Sequence of the target, a bacterial DUF86 domain-containing protein: MKDNKVFLRHILERIGRVELYIRDADWENFQSDIKTVDAVVRNIEVIGEAATDMSGEFREQTKQIKWRKIIDTRNRIIHGYASVDLEIIWDISQNDLPVLKKQIEEILKDLT

Sequence of the starting antibody Fv: VH: QVQLVQSGSELKKPGASVKVSCKASGYTFTSYTIHWVRQAPGQGLEWMGWISTKTGKPTYADDFKGRFVFSLDTSVSTAYLQISSLKAEDTAVYYCARQDKPPPYLIYWGQGTLVTVSS VL: DIVMTQSPLSLPVTPGEPASISCKSSQSLDEYGITSGSLAWYLQKPGQSPQLLIYWLSFRASGVPDRFSGSGSGTDFTLKISRVEAEDVGVYYCKQNGLRQAFGQGTKLEIK

In silico complex, binder last:
Amino acid sequence: MKDNKVFLRHILERIGRVELYIRDADWENFQSDIKTVDAVVRNIEVIGEAATDMSGEFREQTKQIKWRKIIDTRNRIIHGYASVDLEIIWDISQNDLPVLKKQIEEILKDLT
Amino acid sequence: QVQLVQSGSELKKPGASVKVSCKASGYTFTSYTIHWVRQAPGQGLEWMGWISTKTGKPTYADDFKGRFVFSLDTSVSTAYLQISSLKAEDTAVYYCARQDKPPPYLIYWGQGTLVTVSS
Amino acid sequence: DIVMTQSPLSLPVTPGEPASISCKSSQSLDEYGITSGSLAWYLQKPGQSPQLLIYWLSFRASGVPDRFSGSGSGTDFTLKISRVEAEDVGVYYCKQNGLRQAFGQGTKLEIK
């Protein structure tokens, strides 16, 4: 028994953690802050894991979300963490996660 | 209110140097990255690079590695663009712009500084 | 590095009619493994500094009228103006905001 709302709220929580961790960062100090990098990577992985757990039907009904990119990111982290490109992780935190947050908030309003 | 105020226009000869200033006010200078953007007369915008105001480390677009140097004086909330060995093709308007925190885009721009290089 | 290619480069429009500007990226903005960032649109009115119109593909910046809309995915992006007004004259630029950034060539919108 799976409830897509539960996965959506979990994703929002993880985005919130990333926002907190990088609140005062820029690219230059982020890449040298190993603890913060590890924490951000872990939360992006968990976000992707929640995305893989959603039904294919739900993902087809919510095409505004870039599900492929979210899931591919998690898969890359799992299969090669040591080779994870910090530039891509930073880009996701700056351009993808904030958009995903807004999209999920809008979807959740519609599911009342 | 956020402002970026740039130094006045410059008229230079080939081979000289110029230093353009960009003074920030209305916010914590070290919290936001500063970008430099060039616009040659009648041409489009060119991204030159950015400088971290936290670390002072610049990043240059490939075409701007060499004679173009970004620097800071955080005690006066000012970013600088220095161009050495000026060439006629360096004639342009040079803009500074502040990158916002998410969204990471250039919302606040300086008024531009015209640098003219002619013999 | 990503190259952004705009079309048309010149766009004469009758006031009250719609306008559409295309921007193509040399690499997809939707795929993992690309440090491409997301896409924005800027307007430079005559004699002014550039101003942000659209960020994260489709979000309007503060004060931008809702007649402006952005869309697109992958490598193909569009700015639409549903009803052109005289104040819309200027040069429109698309821009991607990865760690290496690029503007399009610009599209000059003119009233004919």

The site was largely helical, spanning target Arg23 to Glu28, Arg76, and Glu87 to Lys102. The heavy chain covered the acidic first stretch, while the light chain lay over target Ile88, Asn95, Pro98 and Val99. Heavy-chain Trp50 and light-chain Leu99 both rested on target Trp27. Numbering is sequential along each chain and follows no antibody scheme. All structures and binding changes were computed, not measured in the lab.

Introduced into the starting design, light-chain Ser36Asp was predicted to be neutral for binding. The CDR-L1 serine had no consistent partner, whereas the aspartate formed a salt bridge with target Lys66, which also gained a hydrogen bond from light-chain Ser73. Light-chain Tyr32 lost its packing against target Arg76, possibly offsetting those gains. The starting design remained the current lead.

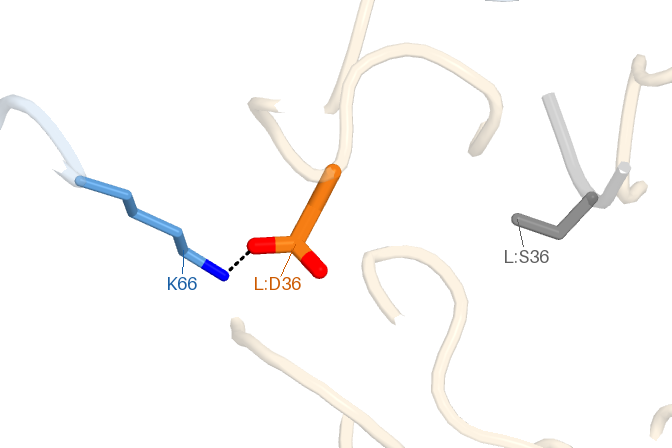
Light-chain Ser36Asp beside target Lys66, with the old binder overlaid on the new pose, the old side chain gray, the new one orange and the target blue. Only one of the repeated predictions is pictured each time, with dashes for its possible hydrogen bonds; a bond that most other predictions lack is treated as absent in the text.

Light-chain Asp30Lys + Trp56Ile was evaluated next, and the binding prediction was strongly unfavorable. Trp56 in CDR-L2 had hydrogen-bonded to target Asn95 and covered Pro98 and Val99, while Asp30 grazed target Lys66 and Lys69. The variant could not be placed reliably. Either the lost aromatic surface or a positive charge near two lysines could have been responsible.

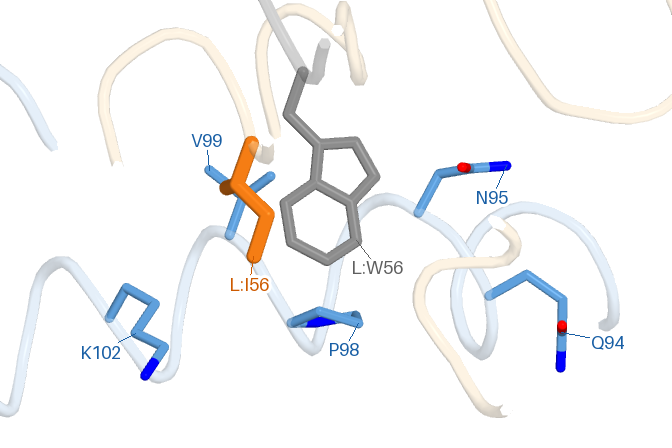
Light-chain Trp56Ile with target Asn95, Pro98 and Val99.

With heavy-chain Lys54Tyr + Lys101Glu, predicted binding was greatly weakened relative to the current lead. Lys54 in CDR-H2 had bonded to the backbone of target Asp24, and Lys101 in CDR-H3 had paired with that residue's carboxylate. No dependable pose emerged. Reversing a charge beside this acidic loop was a plausible cause, although the step did not separate the substitutions.

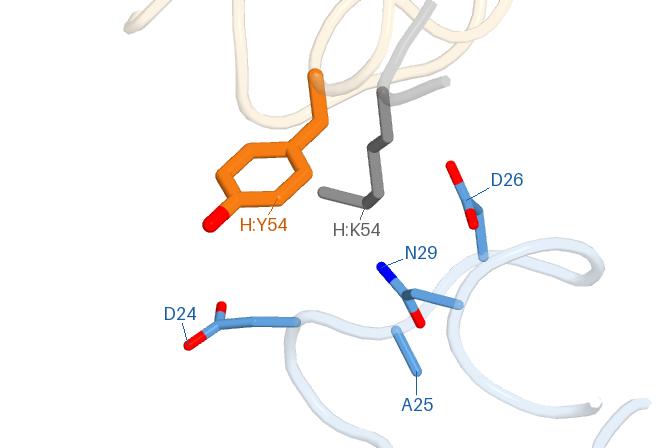
Heavy-chain Lys54Tyr with target Asp24, Ala25, Asp26 and Asn29.

Light-chain Ser36Arg + Phe59Leu was a large setback for predicted binding. Phe59 in CDR-L2 had lain against target Val99 and Lys102, while Ser36 had no regular contact. The new pose was too uncertain to interpret, but leucine may have covered less surface, or arginine may have been repelled by target Lys66.

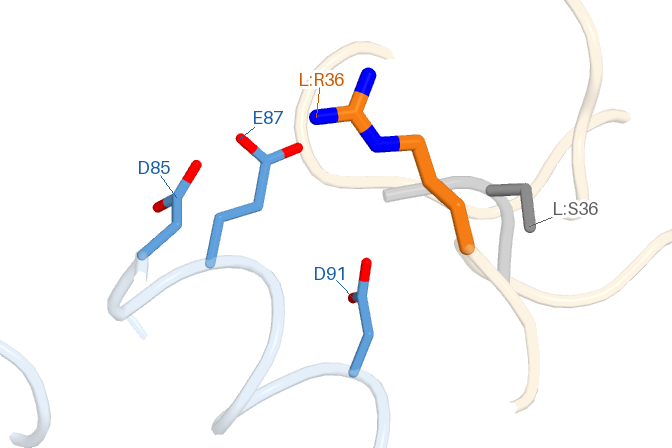
Light-chain Ser36Arg with target Asp85, Glu87 and Asp91.

Light-chain Tyr32Asp was evaluated alone, and the computed call was strongly unfavorable. The CDR-L1 ring had leaned on target Arg76 and Ile88, and without it the binder had no convincing placement. The interface as it then stood may have depended on that packing.

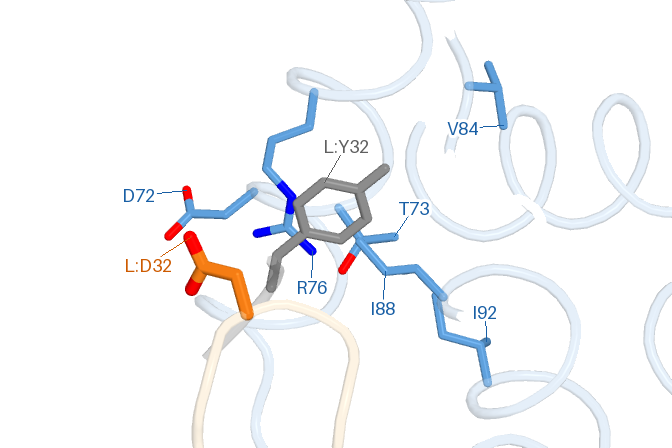
Light-chain Tyr32Asp with target residues including Arg76, Ile88 and Ile92.

For light-chain Gly98Lys, predicted binding improved relative to the current lead. The CDR-L3 glycine had only brushed target Asp91, whereas lysine lay against it and formed a salt bridge. A long, positive side chain apparently made use of a largely unengaged carboxylate. This variant became the current lead.

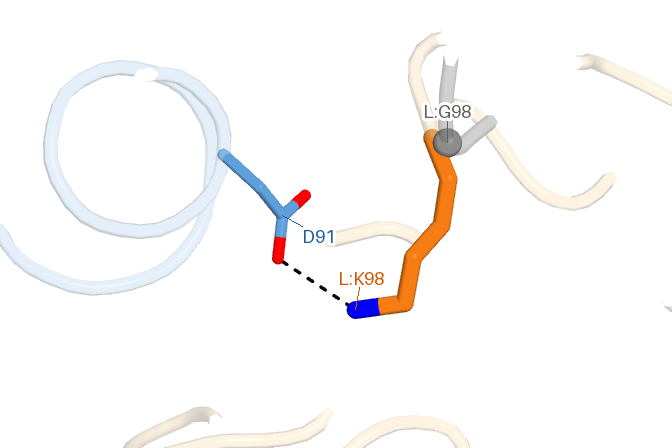
Light-chain Gly98Lys with target Asp91.

Introduced into this new lead, light-chain Gly37Val was a predicted setback for binding. Glycine had sat just within reach of target Asn95, Asp96 and Val99, and valine found no lasting contact. Despite some heavy-chain gains, light-chain Asp30 lost a salt bridge to target Lys69, and light-chain Thr35 lost a hydrogen bond to target Asp96. The branched residue probably disturbed the shape of CDR-L1.

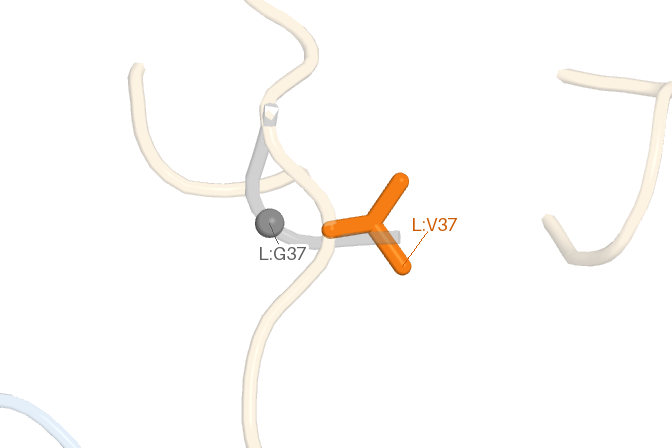
Light-chain Gly37Val, with the old binder overlaid on the new pose and no target residue near enough to draw.

Light-chain Gly37Pro was evaluated at the same position, and the prediction was strongly unfavorable. Proline likewise found no partner. A few contacts appeared elsewhere, but the light chain lost packing from Asp30 to target Lys69 and from Ser38 to target Asn95, along with Trp56's hydrogen bond to the target Gln94 backbone. Both replacements suggested that the loop needed glycine's small size or backbone freedom.

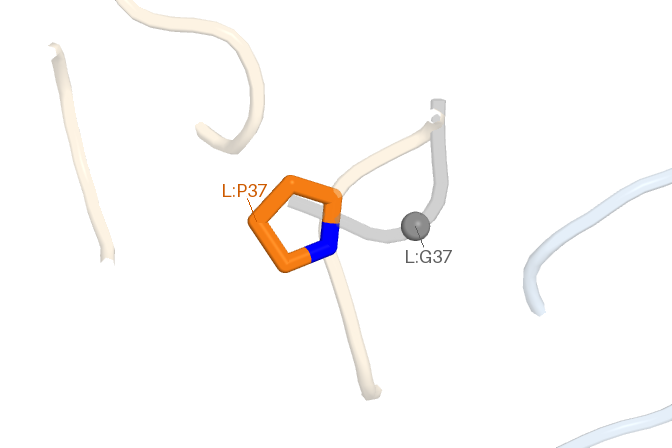
Light-chain Gly37Pro, with the old binder overlaid on the new pose and no target residue in drawing range.

With light-chain Leu99Tyr, modelled binding was much weaker than in the current lead. Tyrosine touched target Trp27 and Glu87 just as the CDR-L3 leucine had, so the contacts did not explain the drop.

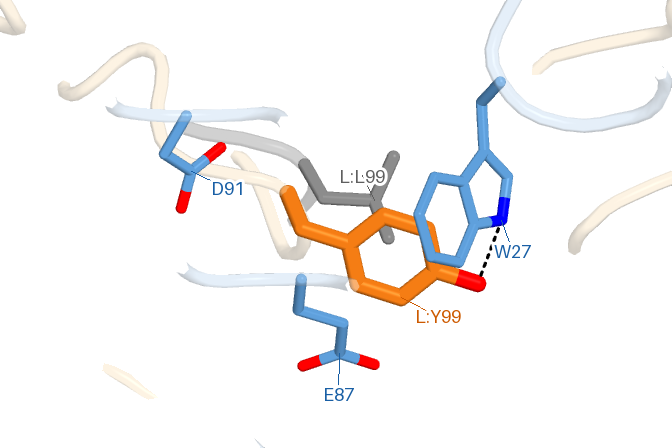
Light-chain Leu99Tyr with target Trp27, Glu87 and Asp91.

Heavy-chain Ser52Phe + light-chain Gly33Glu was a setback for predicted binding. Phenylalanine lay against target Asp26 and Glu28 but gave up serine's hydrogen bond to Asp26, and heavy-chain Trp50 came away from target Trp27. Glutamate made fuller contact than glycine, reaching target Asp91, Ile92 and Asp96, but brought like charges together at Asp91. Either substitution could have carried the cost.

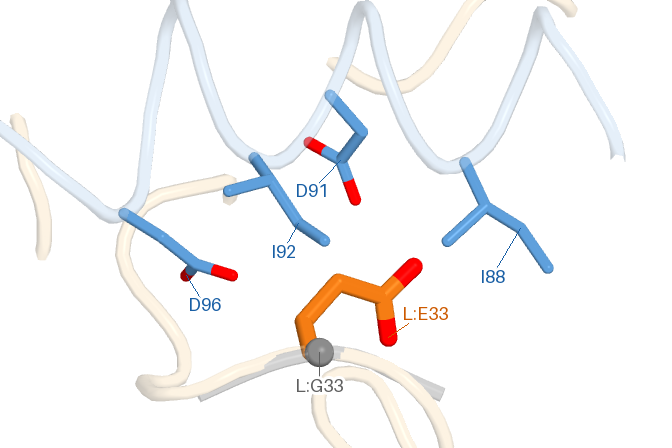
Light-chain Gly33Glu with target Ile88, Asp91, Ile92 and Asp96.

Light-chain Leu99Ile was evaluated, and the computed call was strongly unfavorable. Isoleucine kept neither of leucine's contacts with target Trp27 and Glu87, and the binder shifted. Since both an isomer and a larger aromatic fared poorly, the position seemed to require leucine's particular shape.

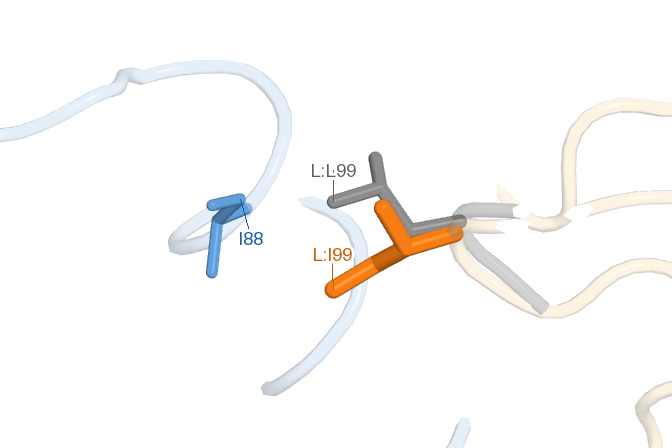
Light-chain Leu99Ile near target Ile88, with the old binder overlaid on the new pose.

For light-chain Ser38Asn + Phe59Asp, predicted binding fell far below that of the current lead. Ser38 had sat against target Asn95 and Phe59 against target Lys102, and the variant gave no trustworthy pose. Both steps that removed Phe59 went badly, hinting that its ring mattered, but each included a second substitution.

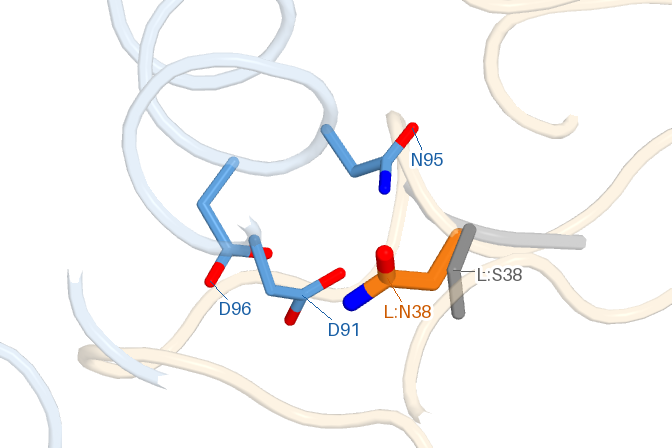
Light-chain Ser38Asn overlaid on the earlier design's pose, with target Asp91, Asn95 and Asp96.

Introduced into the current lead, heavy-chain Lys54Glu was predicted to be neutral for binding. It traded a hydrogen bond to the target Asp24 backbone for one to target Asn29, and sat near the like charge of target Asp26. Heavy-chain Lys101 picked up the Asp24 backbone bond, perhaps compensating. The substitution was not kept.

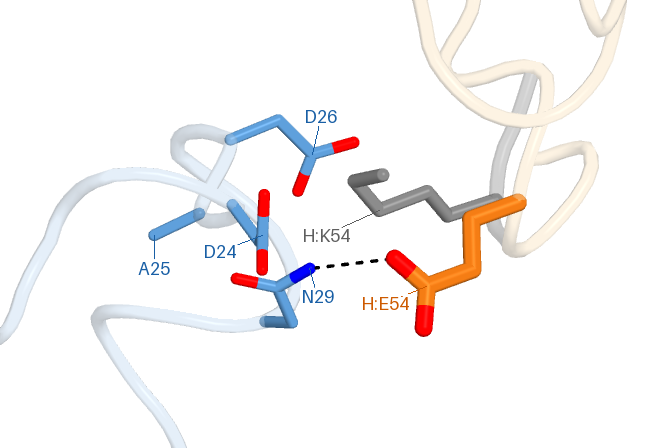
Heavy-chain Lys54Glu with target Asp24, Asp26 and Asn29.

Light-chain Tyr32Asp was evaluated again, now alongside light-chain Lys98, and the prediction was neutral. Aspartate lost the ring's packing against target Arg76 but kept the backbone hydrogen bond to it and the contact with target Ile88. Lys98, the only difference from the earlier attempt, apparently anchored the binder enough to make the ring dispensable. The current lead stayed as it was.

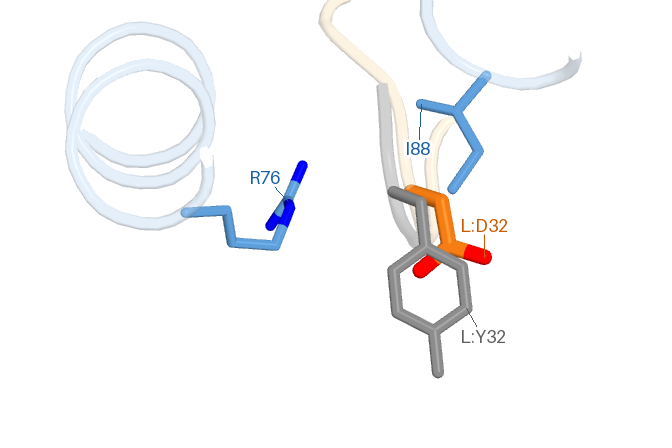
Light-chain Tyr32Asp with target Arg76 and Ile88.

When light-chain Ser36Asp was retried alongside Lys98, predicted binding improved relative to the current lead. Serine had only skimmed target Asp96, while aspartate again paired with target Lys66, joined by light-chain Asp30 and Ser73. Light-chain Asn97 gained a hydrogen bond to target Asn95, although light-chain Trp56 lost its packing there and Lys98 lost its salt bridge to target Asp91. The network around Lys66 seemed to pay off only with Lys98 present, and the substitution was carried forward.

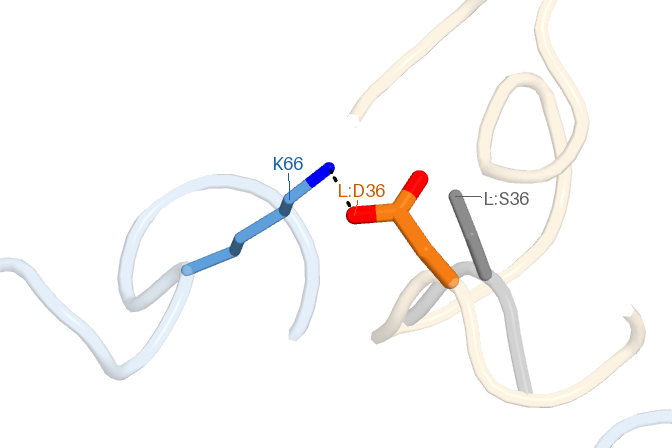
Light-chain Ser36Asp beside target Lys66, with the old binder overlaid on the new pose.

Introduced into the lead carrying both substitutions, light-chain Tyr32Asp was a neutral change for predicted binding. The backbone bond to target Arg76 and the contact with target Ile88 again survived, and only the packing against Arg76 disappeared. Tyrosine was retained.

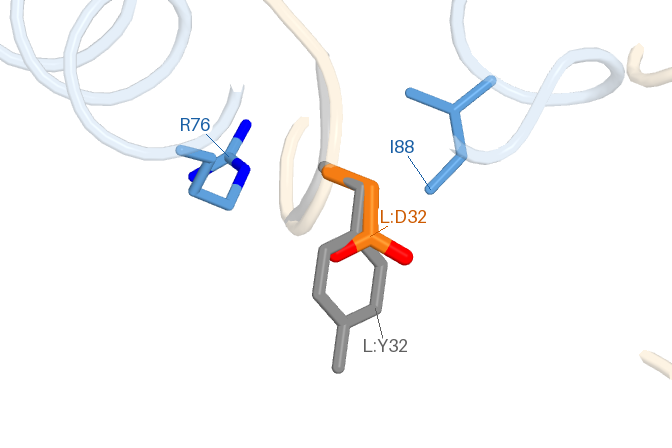
Light-chain Tyr32Asp beside target Arg76 and Ile88.

Heavy-chain Tyr105Phe + light-chain Glu31Lys was evaluated, and the binding prediction was favorable. Both positions stayed at the fringe of the interface, the first near target Asn95 and the second near target Lys69 and Arg76. Light-chain Trp56 regained its packing against Asn95, suggesting an indirect effect. Their own contacts did not explain the gain, and neither could be credited alone. Both were kept.

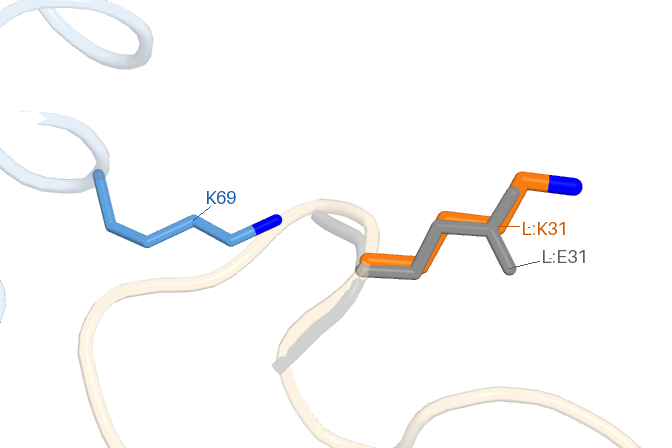
Light-chain Glu31Lys with target Lys69.

The best design combined heavy-chain Tyr105Phe with light-chain Glu31Lys + Ser36Asp + Gly98Lys. Its interface was modelled with confidence, and its predicted binding was far better than at the start.

Final sequence: VH: QVQLVQSGSELKKPGASVKVSCKASGYTFTSYTIHWVRQAPGQGLEWMGWISTKTGKPTYADDFKGRFVFSLDTSVSTAYLQISSLKAEDTAVYYCARQDKPPPFLIYWGQGTLVTVSS VL: DIVMTQSPLSLPVTPGEPASISCKSSQSLDKYGITDGSLAWYLQKPGQSPQLLIYWLSFRASGVPDRFSGSGSGTDFTLKISRVEAEDVGVYYCKQNKLRQAFGQGTKLEIK

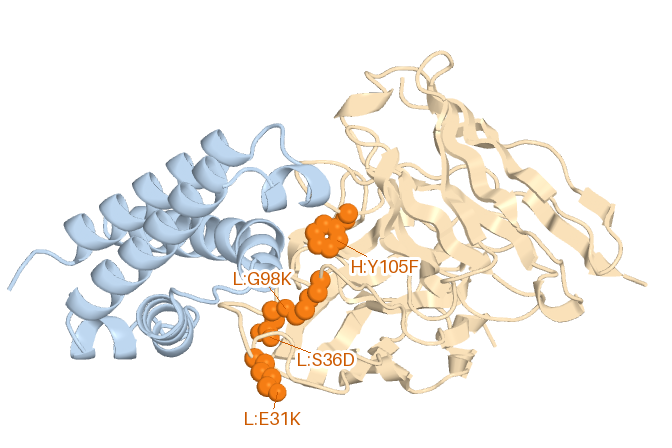
The final complex, with the target pale blue, the binder pale orange and the side chains that differ from the start as orange spheres.

Overall, the predictions favored matching the target's charges locally: lysine at light-chain 98 against target Asp91 and, with that in place, aspartates at light-chain 30 and 36 facing the target's Lys66 and Lys69 patch. They favored keeping leucine at light-chain 99, which shared target Trp27 with heavy-chain Trp50, and glycine at light-chain 37. Paired substitutions gave weaker support for aromatics at light-chain 56 and 59 over the target's Asn95 to Lys102 helix, for heavy-chain Ser52 and Lys101 at its acidic loop, and for heavy-chain Phe105 together with light-chain Lys31.

Heavy-chain 54 tolerated a charge reversal, and light-chain 32 tolerated aspartate once Lys98 was present. The predictions argued most clearly against enlarging or stiffening light-chain Gly37 and reshaping light-chain Leu99, even with a change as conservative as isoleucine.